# Mutations in a minibinder against the bacteriophage CI repressor

## The starting interface

The starting design was a 74-residue minibinder, two helices joined by a loop, modelled against the bacteriophage CI repressor from Idiomarina. All structures and outcomes here were computed predictions, not laboratory measurements.

Target sequence: MDKEQSLPSQTTQHTPLDELTVAECFDRLKLISQKGTYKDVSLWLGRNPNDYANWKRSQKLPFAEIIRKLLQERVSLNWFFAPGYTLHDPQYAYNQTDYIKYSVAEEERKRRIEFLKAHKKTEPLLKPYGLENDEQCLALMLDVYFSTTDKWIEKSQALELVAKALSIKPATKE

Starting binder: SEREERRREREEARRAFERILEGLERYHRADLAELGDDEADEEEKERATERFEEVLERFRRYHERLQEEAARED

In silico complex, binder last:
């Protein structure tokens, strides 16, 4: 498992574990819970939607609720609490062969299902422009689809604008 | 001339593309406003804005490649 992925421009120094910020924790919780806002993450933890403000102000995390959810979702605590450079993909706990096999296979299945849903929502928007088989245009549509929440206001209209933008071609001799 | 007209049309395409990206920014600002009832979400808004700007930059690079290819064919 030695893939050297290009990190964001932030090729930063490793930070100590006890300096993980509340916002960094909640960004990781968004990835695990697939919730689009910190309020929804708070609800997912079983707390009030406004409790994030209190935790950020106090710099005090609700560790009991977080750990309970991480264990329920079988997320590696080492991955979750790793010091502050970019953690792009959740890692899941490796402590039993059957548990590990089920958890990895289920996450792969979830990703395939989410991709199929995203494709069903975006590919038809490219059809009027003849771009439905253009992999680069589809990848850009998916970038918008996955960079926004399900609560994004007017998401379908935004995706229609994206398809229209991709259809704009500069004039050529031909 | 035809080359001058094609250059003008390429610039019009760039402006049309950027107008649409401005529309996407409006939709994104509306999405952030849903978060804005809670001052505790300001850091969340900033991080979300950074991610969205990265996506817009991918669109700009895509369109610039098209512009460069069209200009080379001129």
């Amino acid at each position: 498992m030695d893939k050297e992925q290009s990190l964001p421009s932030q090729t930063t120094q490793h930070t100590p574990l006890d300096e993980l910020t509340v916002a960094e924790c909640f960004d990781r919780l968004k990835l695990i819970s697939q919730k689009g806002t910190y309020k929804d993450v708070s609800l997912w933890l079983g707390r009030n939607p406004n409790d994030y403000a209190n935790w950020k102000r106090s710099q005090k995390l609700p560790f009991a609720e977080i750990i309970r959810k991480l264990l329920q979702e079988r997320v590696s605590l080492n991955w979750f609490f790793a010091p502050g450079y970019t953690l792009h993909d959740p890692q899941y706990a490796y402590n039993q062969t059957d548990y590990i096999k089920y958890s990895v296979a289920e996450e792969e299945r979830k990703r395939r299902i989410e991709f199929l849903k995203a494709h069903k929502k975006t590919e038809p928007l490219l059809k009027p422009y003849g771009l439905e088989n253009d992999e680069q245009c589809l990848a850009l549509m998916l970038d918008v689809y996955f960079s926004t929440t399900d609560k994004w206001i007017e998401k379908s209209q935004a995706l229609e604008l994206v398809a229209k933008a991709l259809s704009i071609k500069p004039a050529t001799k031909e | 001339s035809e080359r001058e007209e094609r250059r003008r049309e390429r610039e019009e395409a760039r402006r049309a593309f950027e107008r649409i990206l401005e529309g996407l920014e409006r939709y994104h600002r509306a999405d952030l406003a849903e978060l804005g009832d809670d001052e505790a979400d300001e850091e969340e808004k900033e991080r979300a804005t950074e991610r969205f700007e990265e996506v817009l930059e991918r669109f700009r690079r895509y369109h610039e490649r098209l512009q460069e290819e069209a200009a080379r064919e001129d």

Binder helix 1 ran along the target's C-terminal region, with F17, I20, L24 and Y27 covering the stretch from target E154 to A165. On helix 2, F59 and Y62 met a hydrophobic patch around target L140 and L166, while L66, Q67 and A70 gathered at target P170. The loop and the start of helix 2 reached the target's N-terminal region, where binder E43, E44 and R47 formed salt bridges with K56, K30 and D27, respectively. All mutations were made in the binder.

## The helix faces and connecting loop

Trial 1 combined A30->L, F52->T and L66->F. Taken together, they were predicted to strongly disfavor binding. A30 had made no stable contact, F52 had grazed target S147, and L66 had rested on target P170. The variant could not be placed reliably, so its contacts offered no explanation.

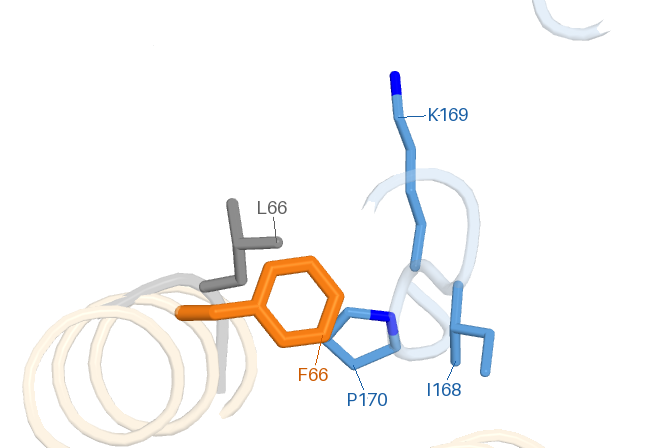
L66->F near target I168, K169 and P170, with the variant overlaid on the earlier pose, the old side chain gray, the new one orange and target residues blue. Throughout, dashed lines are the polar contacts of just the one model drawn; the text goes by what most predictions agree on, which may be fewer bonds.

Following D38->H in trial 2, the binder was predicted to bind about as strongly as before. This loop position exchanged packing against target K39 for a backbone hydrogen bond to it, an interaction that needs no particular side chain. The starting design remained the current lead.

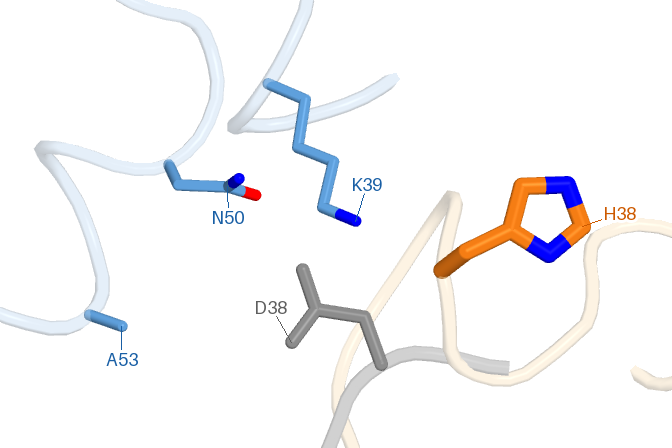
D38->H near target K39, N50 and A53.

With A13->L, L35->S and V55->H included, the trial 3 binder was expected to fall far short of the current lead. A13 had skimmed target I168 to P170, L35 had brushed target T37, and V55 had sat against target D143. No dependable pose emerged, and the effects could not be separated.

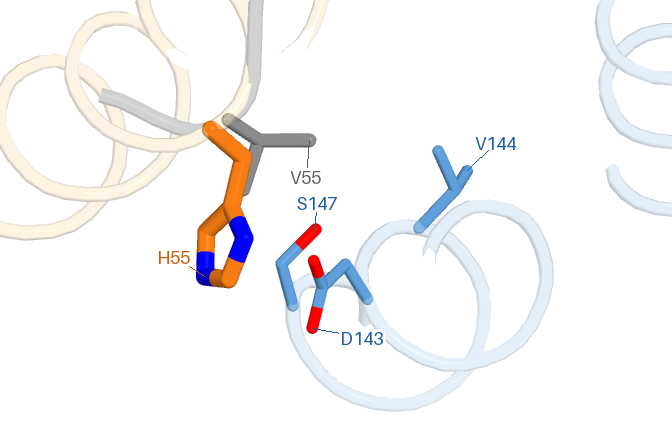
V55->H, overlaid on the earlier pose, near target D143, V144 and S147.

In trial 4, I20->M, D41->L and L66->Y made a much looser binder by prediction. I20 had lain against target L161, K164 and A165, D41 just within reach of K39, and L66 against P170. The new placement was uncertain. As in trial 1, position 66 had become aromatic, but neither trial isolated that change.

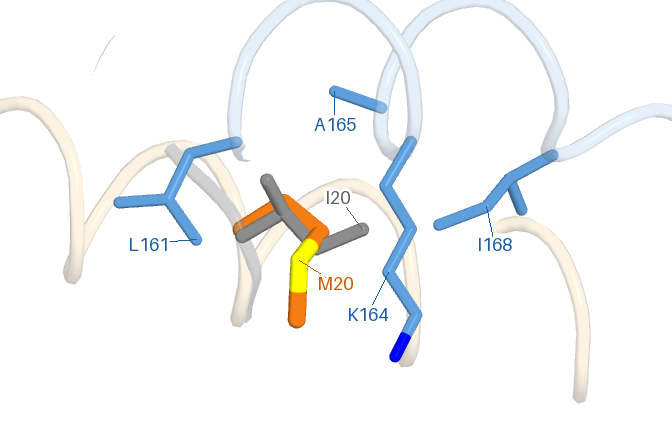
I20->M near target L161, K164, A165 and I168.

Taken on its own, F59->V in trial 5 appeared to favor binding in the prediction. On helix 2, phenylalanine had contacted target L140, V144, V162 and L166, whereas valine reached only L140. However, binder F52, V55 and H63 gained packing against target T148, S147 and I168, respectively. The smaller hydrophobic group may have let the rest of the helix settle closer. This variant became the current lead.

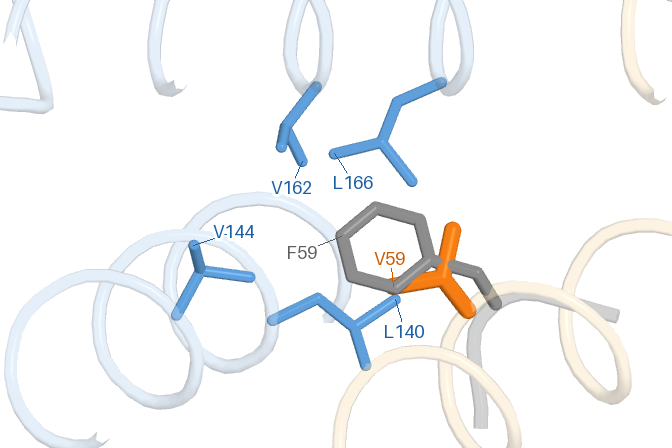
F59->V near target L140, V144, V162 and L166.

Following A13->K, D38->W and E54->N in trial 6, predicted binding was far weaker. K13 reached further than alanine, contacting target I168 and hydrogen bonding to the K169 backbone. W38 lost a marginal contact with target K39, and position 54 stayed off the interface. Binder E43 also lost its salt bridge to target K56, which may have helped outweigh the local gain.

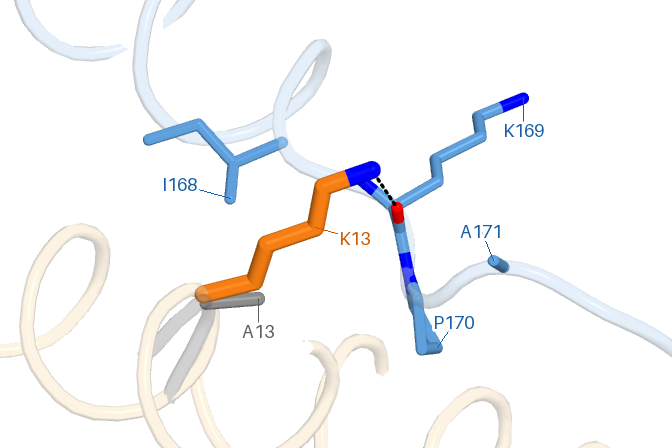
A13->K near target I168, K169, P170 and A171, with the old binder overlaid on the new pose.

## Helix 1 and the loop's flanks

With D31->M included, the trial 7 binder was expected to underperform the current lead by a wide margin. D31, near the end of helix 1, had contacted target W152 and I153, and the methionine variant had no reliable pose. Despite those hydrophobic neighbors, the position may need a polar side chain.

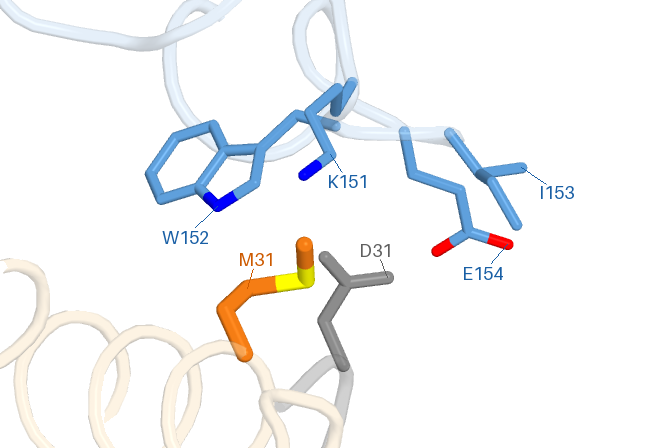
D31->M near target K151, W152, I153 and E154.

In trial 8, I20->H left the modelled binder neither tighter nor looser, and it was not kept. Histidine retained target K164 and A165 but lost L161, while binder Y27 gained target A158. This helix 1 site apparently tolerated a more polar residue.

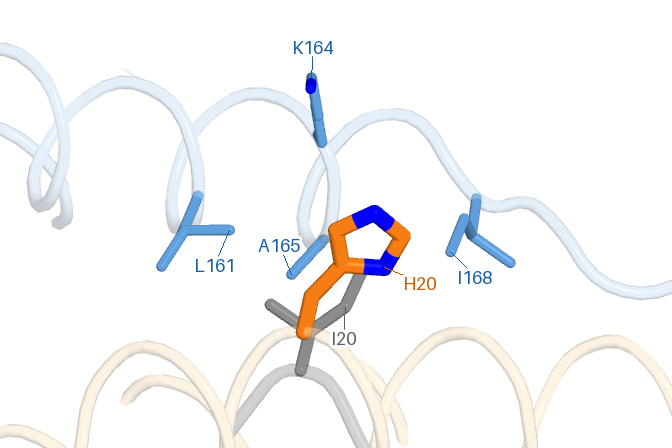
I20->H near target L161, K164, A165 and I168.

Trial 9 combined D31->F, D37->E and E43->Y, which as a set were predicted to disfavor binding heavily. Position 31 shifted from target W152 and I153 to K151, and position 37 remained out of contact. Y43 lay against target Y38 and K56 but could not reproduce glutamate's salt bridge to K56. Either loss may have contributed.

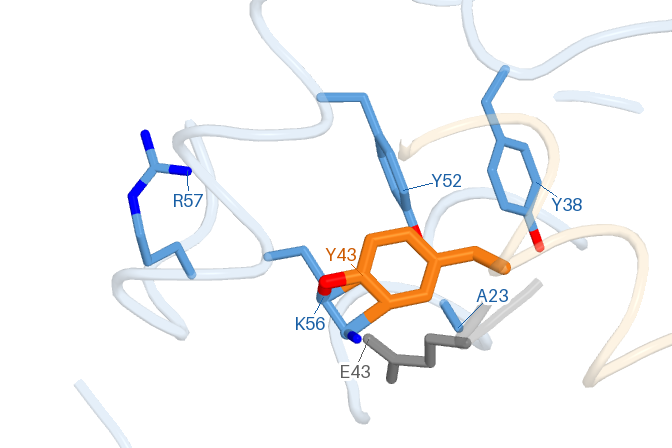
E43->Y near target A23, Y38, Y52, K56 and R57.

## Along helix 2

Following Q67->F in trial 10, predicted binding was essentially unchanged, and the current lead stood. The ring kept glutamine's contact with target P170 and added K169, but binder Y62 lost its hydrogen bond to that lysine. Gains and losses may have cancelled.

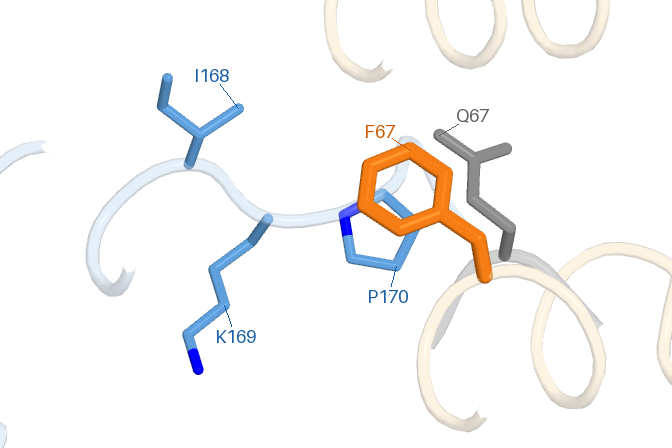
Q67->F near target I168, K169 and P170.

Carrying L21->F, E44->V and A70->L, the trial 11 binder was expected to trail far behind the current lead. L21 had grazed target A165, and A70 had rested on target P170. E44 had formed a salt bridge with target K30 and a hydrogen bond to the Y38 backbone, neither possible for a valine side chain. With no trustworthy pose, that loss could not be distinguished from crowding by the larger residues.

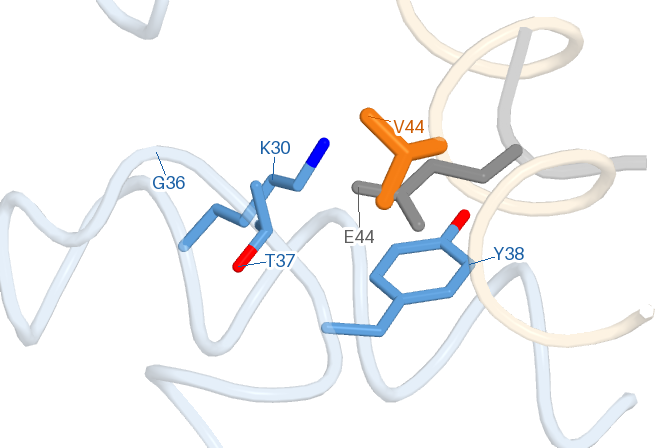
E44->V, overlaid on the earlier pose, near target K30, G36, T37 and Y38.

In trial 12, Y62->E was predicted to make a looser binder than the current lead. Tyrosine had covered target Q136, C137, L140 and L166 and hydrogen bonded to K169. Glutamate retained only Q136, suggesting that a smaller, charged group was poorly suited to this largely hydrophobic patch.

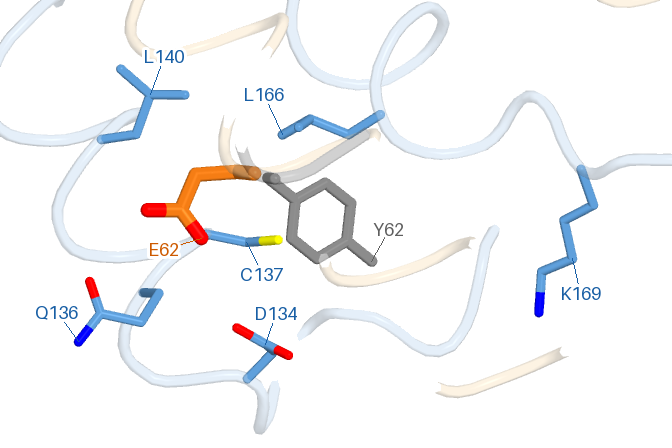
Y62->E near target Q136, C137, L140, L166 and K169.

By itself, E53->D in trial 13 appeared neutral for computed binding and was not retained. Neither residue made steady contact with the target, so shortening the side chain while keeping its charge probably mattered little.

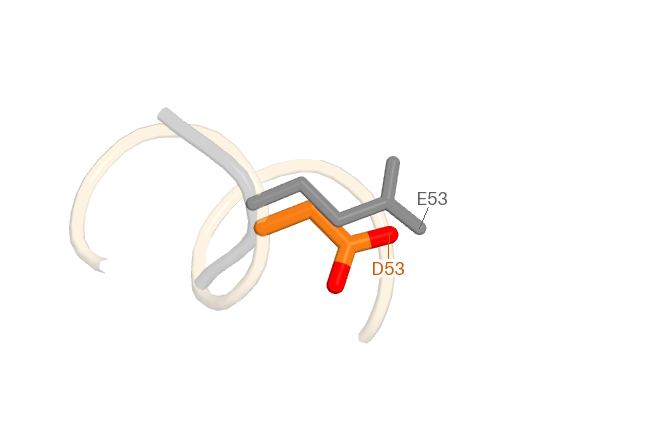
E53->D, with no target residue near enough to draw.

Following R47->A in trial 14, the binder was predicted to bind more weakly. Arginine had lain along target A23, E24 and D27, forming a salt bridge with D27, whereas alanine only skimmed target A23 and Y38. Losing both reach and positive charge beside an acidic patch plausibly explained the decline.

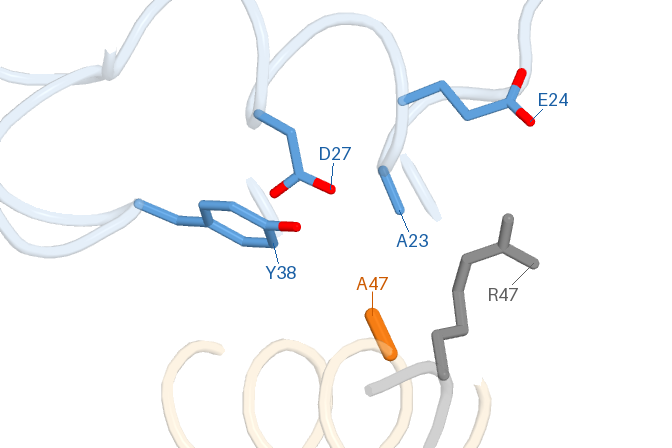
R47->A near target A23, E24, D27 and Y38.

## The target's W152 loop and adjoining helix

With D31->H, D41->S and F52->L included, the trial 15 binder was expected to outbind the current lead, and it took that place. H31 kept the contacts with target W152 and I153 and added a hydrogen bond to the K151 backbone. S41 gave up aspartate's salt bridge to target K56, and L52 only brushed target T148, where phenylalanine had packed.

Nearby, binder L24 and Y27 gained target I153, and binder H28 hydrogen bonded to the W152 backbone, while binder E43 lost target A23 and K56. A closer fit around the W152 loop seemingly outweighed the lost salt bridges, although no single mutation could be credited.

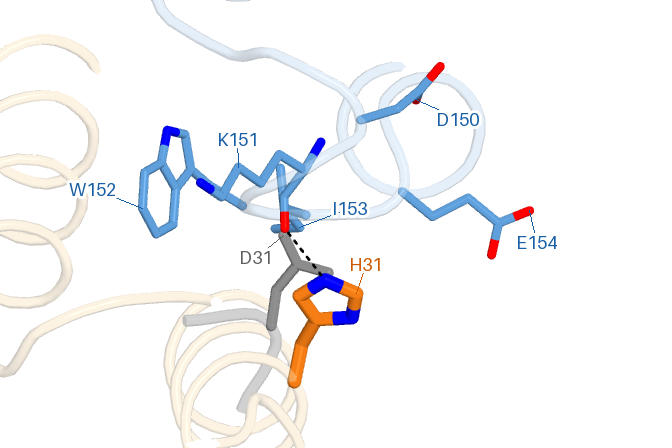
D31->H near target D150, K151, W152, I153 and E154.

In trial 16, I20->H on this new lead made predicted binding neither tighter nor looser, and it was not carried forward. Histidine held target K164 and A165 and traded L161 for I168, consistent with the tolerance seen in trial 8.

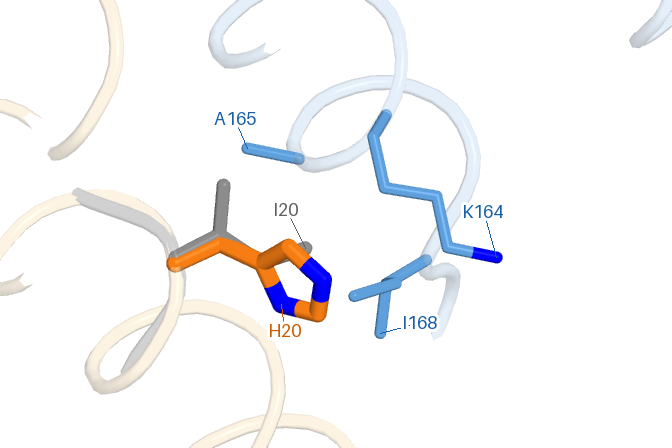
I20->H near target K164, A165 and I168, with the old binder overlaid on the new pose.

## The whole interface

The best design came from trial 15 and carried D31->H, D41->S, F52->L and F59->V. Its interface was confidently modelled, and its predicted binding was far better than that of the starting design.

Final binder: SEREERRREREEARRAFERILEGLERYHRAHLAELGDDEASEEEKERATERLEEVLERVRRYHERLQEEAARED

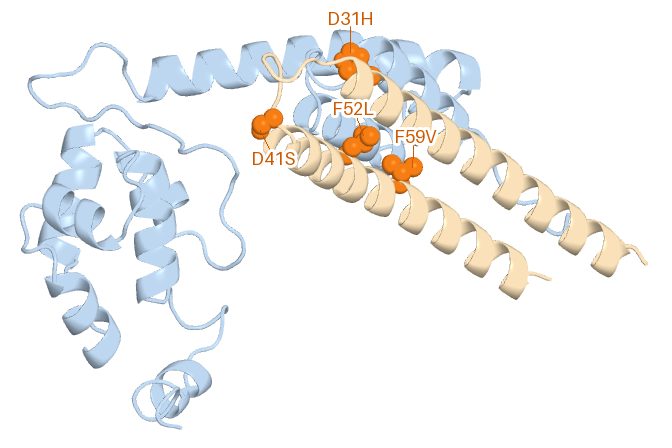
The final complex, with the target pale blue, the binder pale orange and side chains that differ from the start as orange spheres.

The predictions favored a binder concentrated on target Q136 to K173. Hydrophobic binder residues F17, I20 and L24 lined the target helix around L161 and A165, though position 20 also accepted histidine. Binder H28 and H31 hydrogen bonded to the backbone of the target's W152 loop, while L32, L35, A40, E44 and A48 surrounded that tryptophan. On helix 2, the favored arrangement placed a compact valine at 59 and an aromatic tyrosine at 62 against target L140, V55 and a positive R58 at target D143, and L66, Q67 and A70 around target P170.

The predictions argued against methionine at binder position 31, glutamate at 62 and a return to bulky phenylalanine at 59. Shortening R47 to alanine was unfavorable while it paired with target D27, although the best design no longer engaged that region. Aromatic residues at 66 and valine at 44 warranted caution, but were tested only alongside other mutations.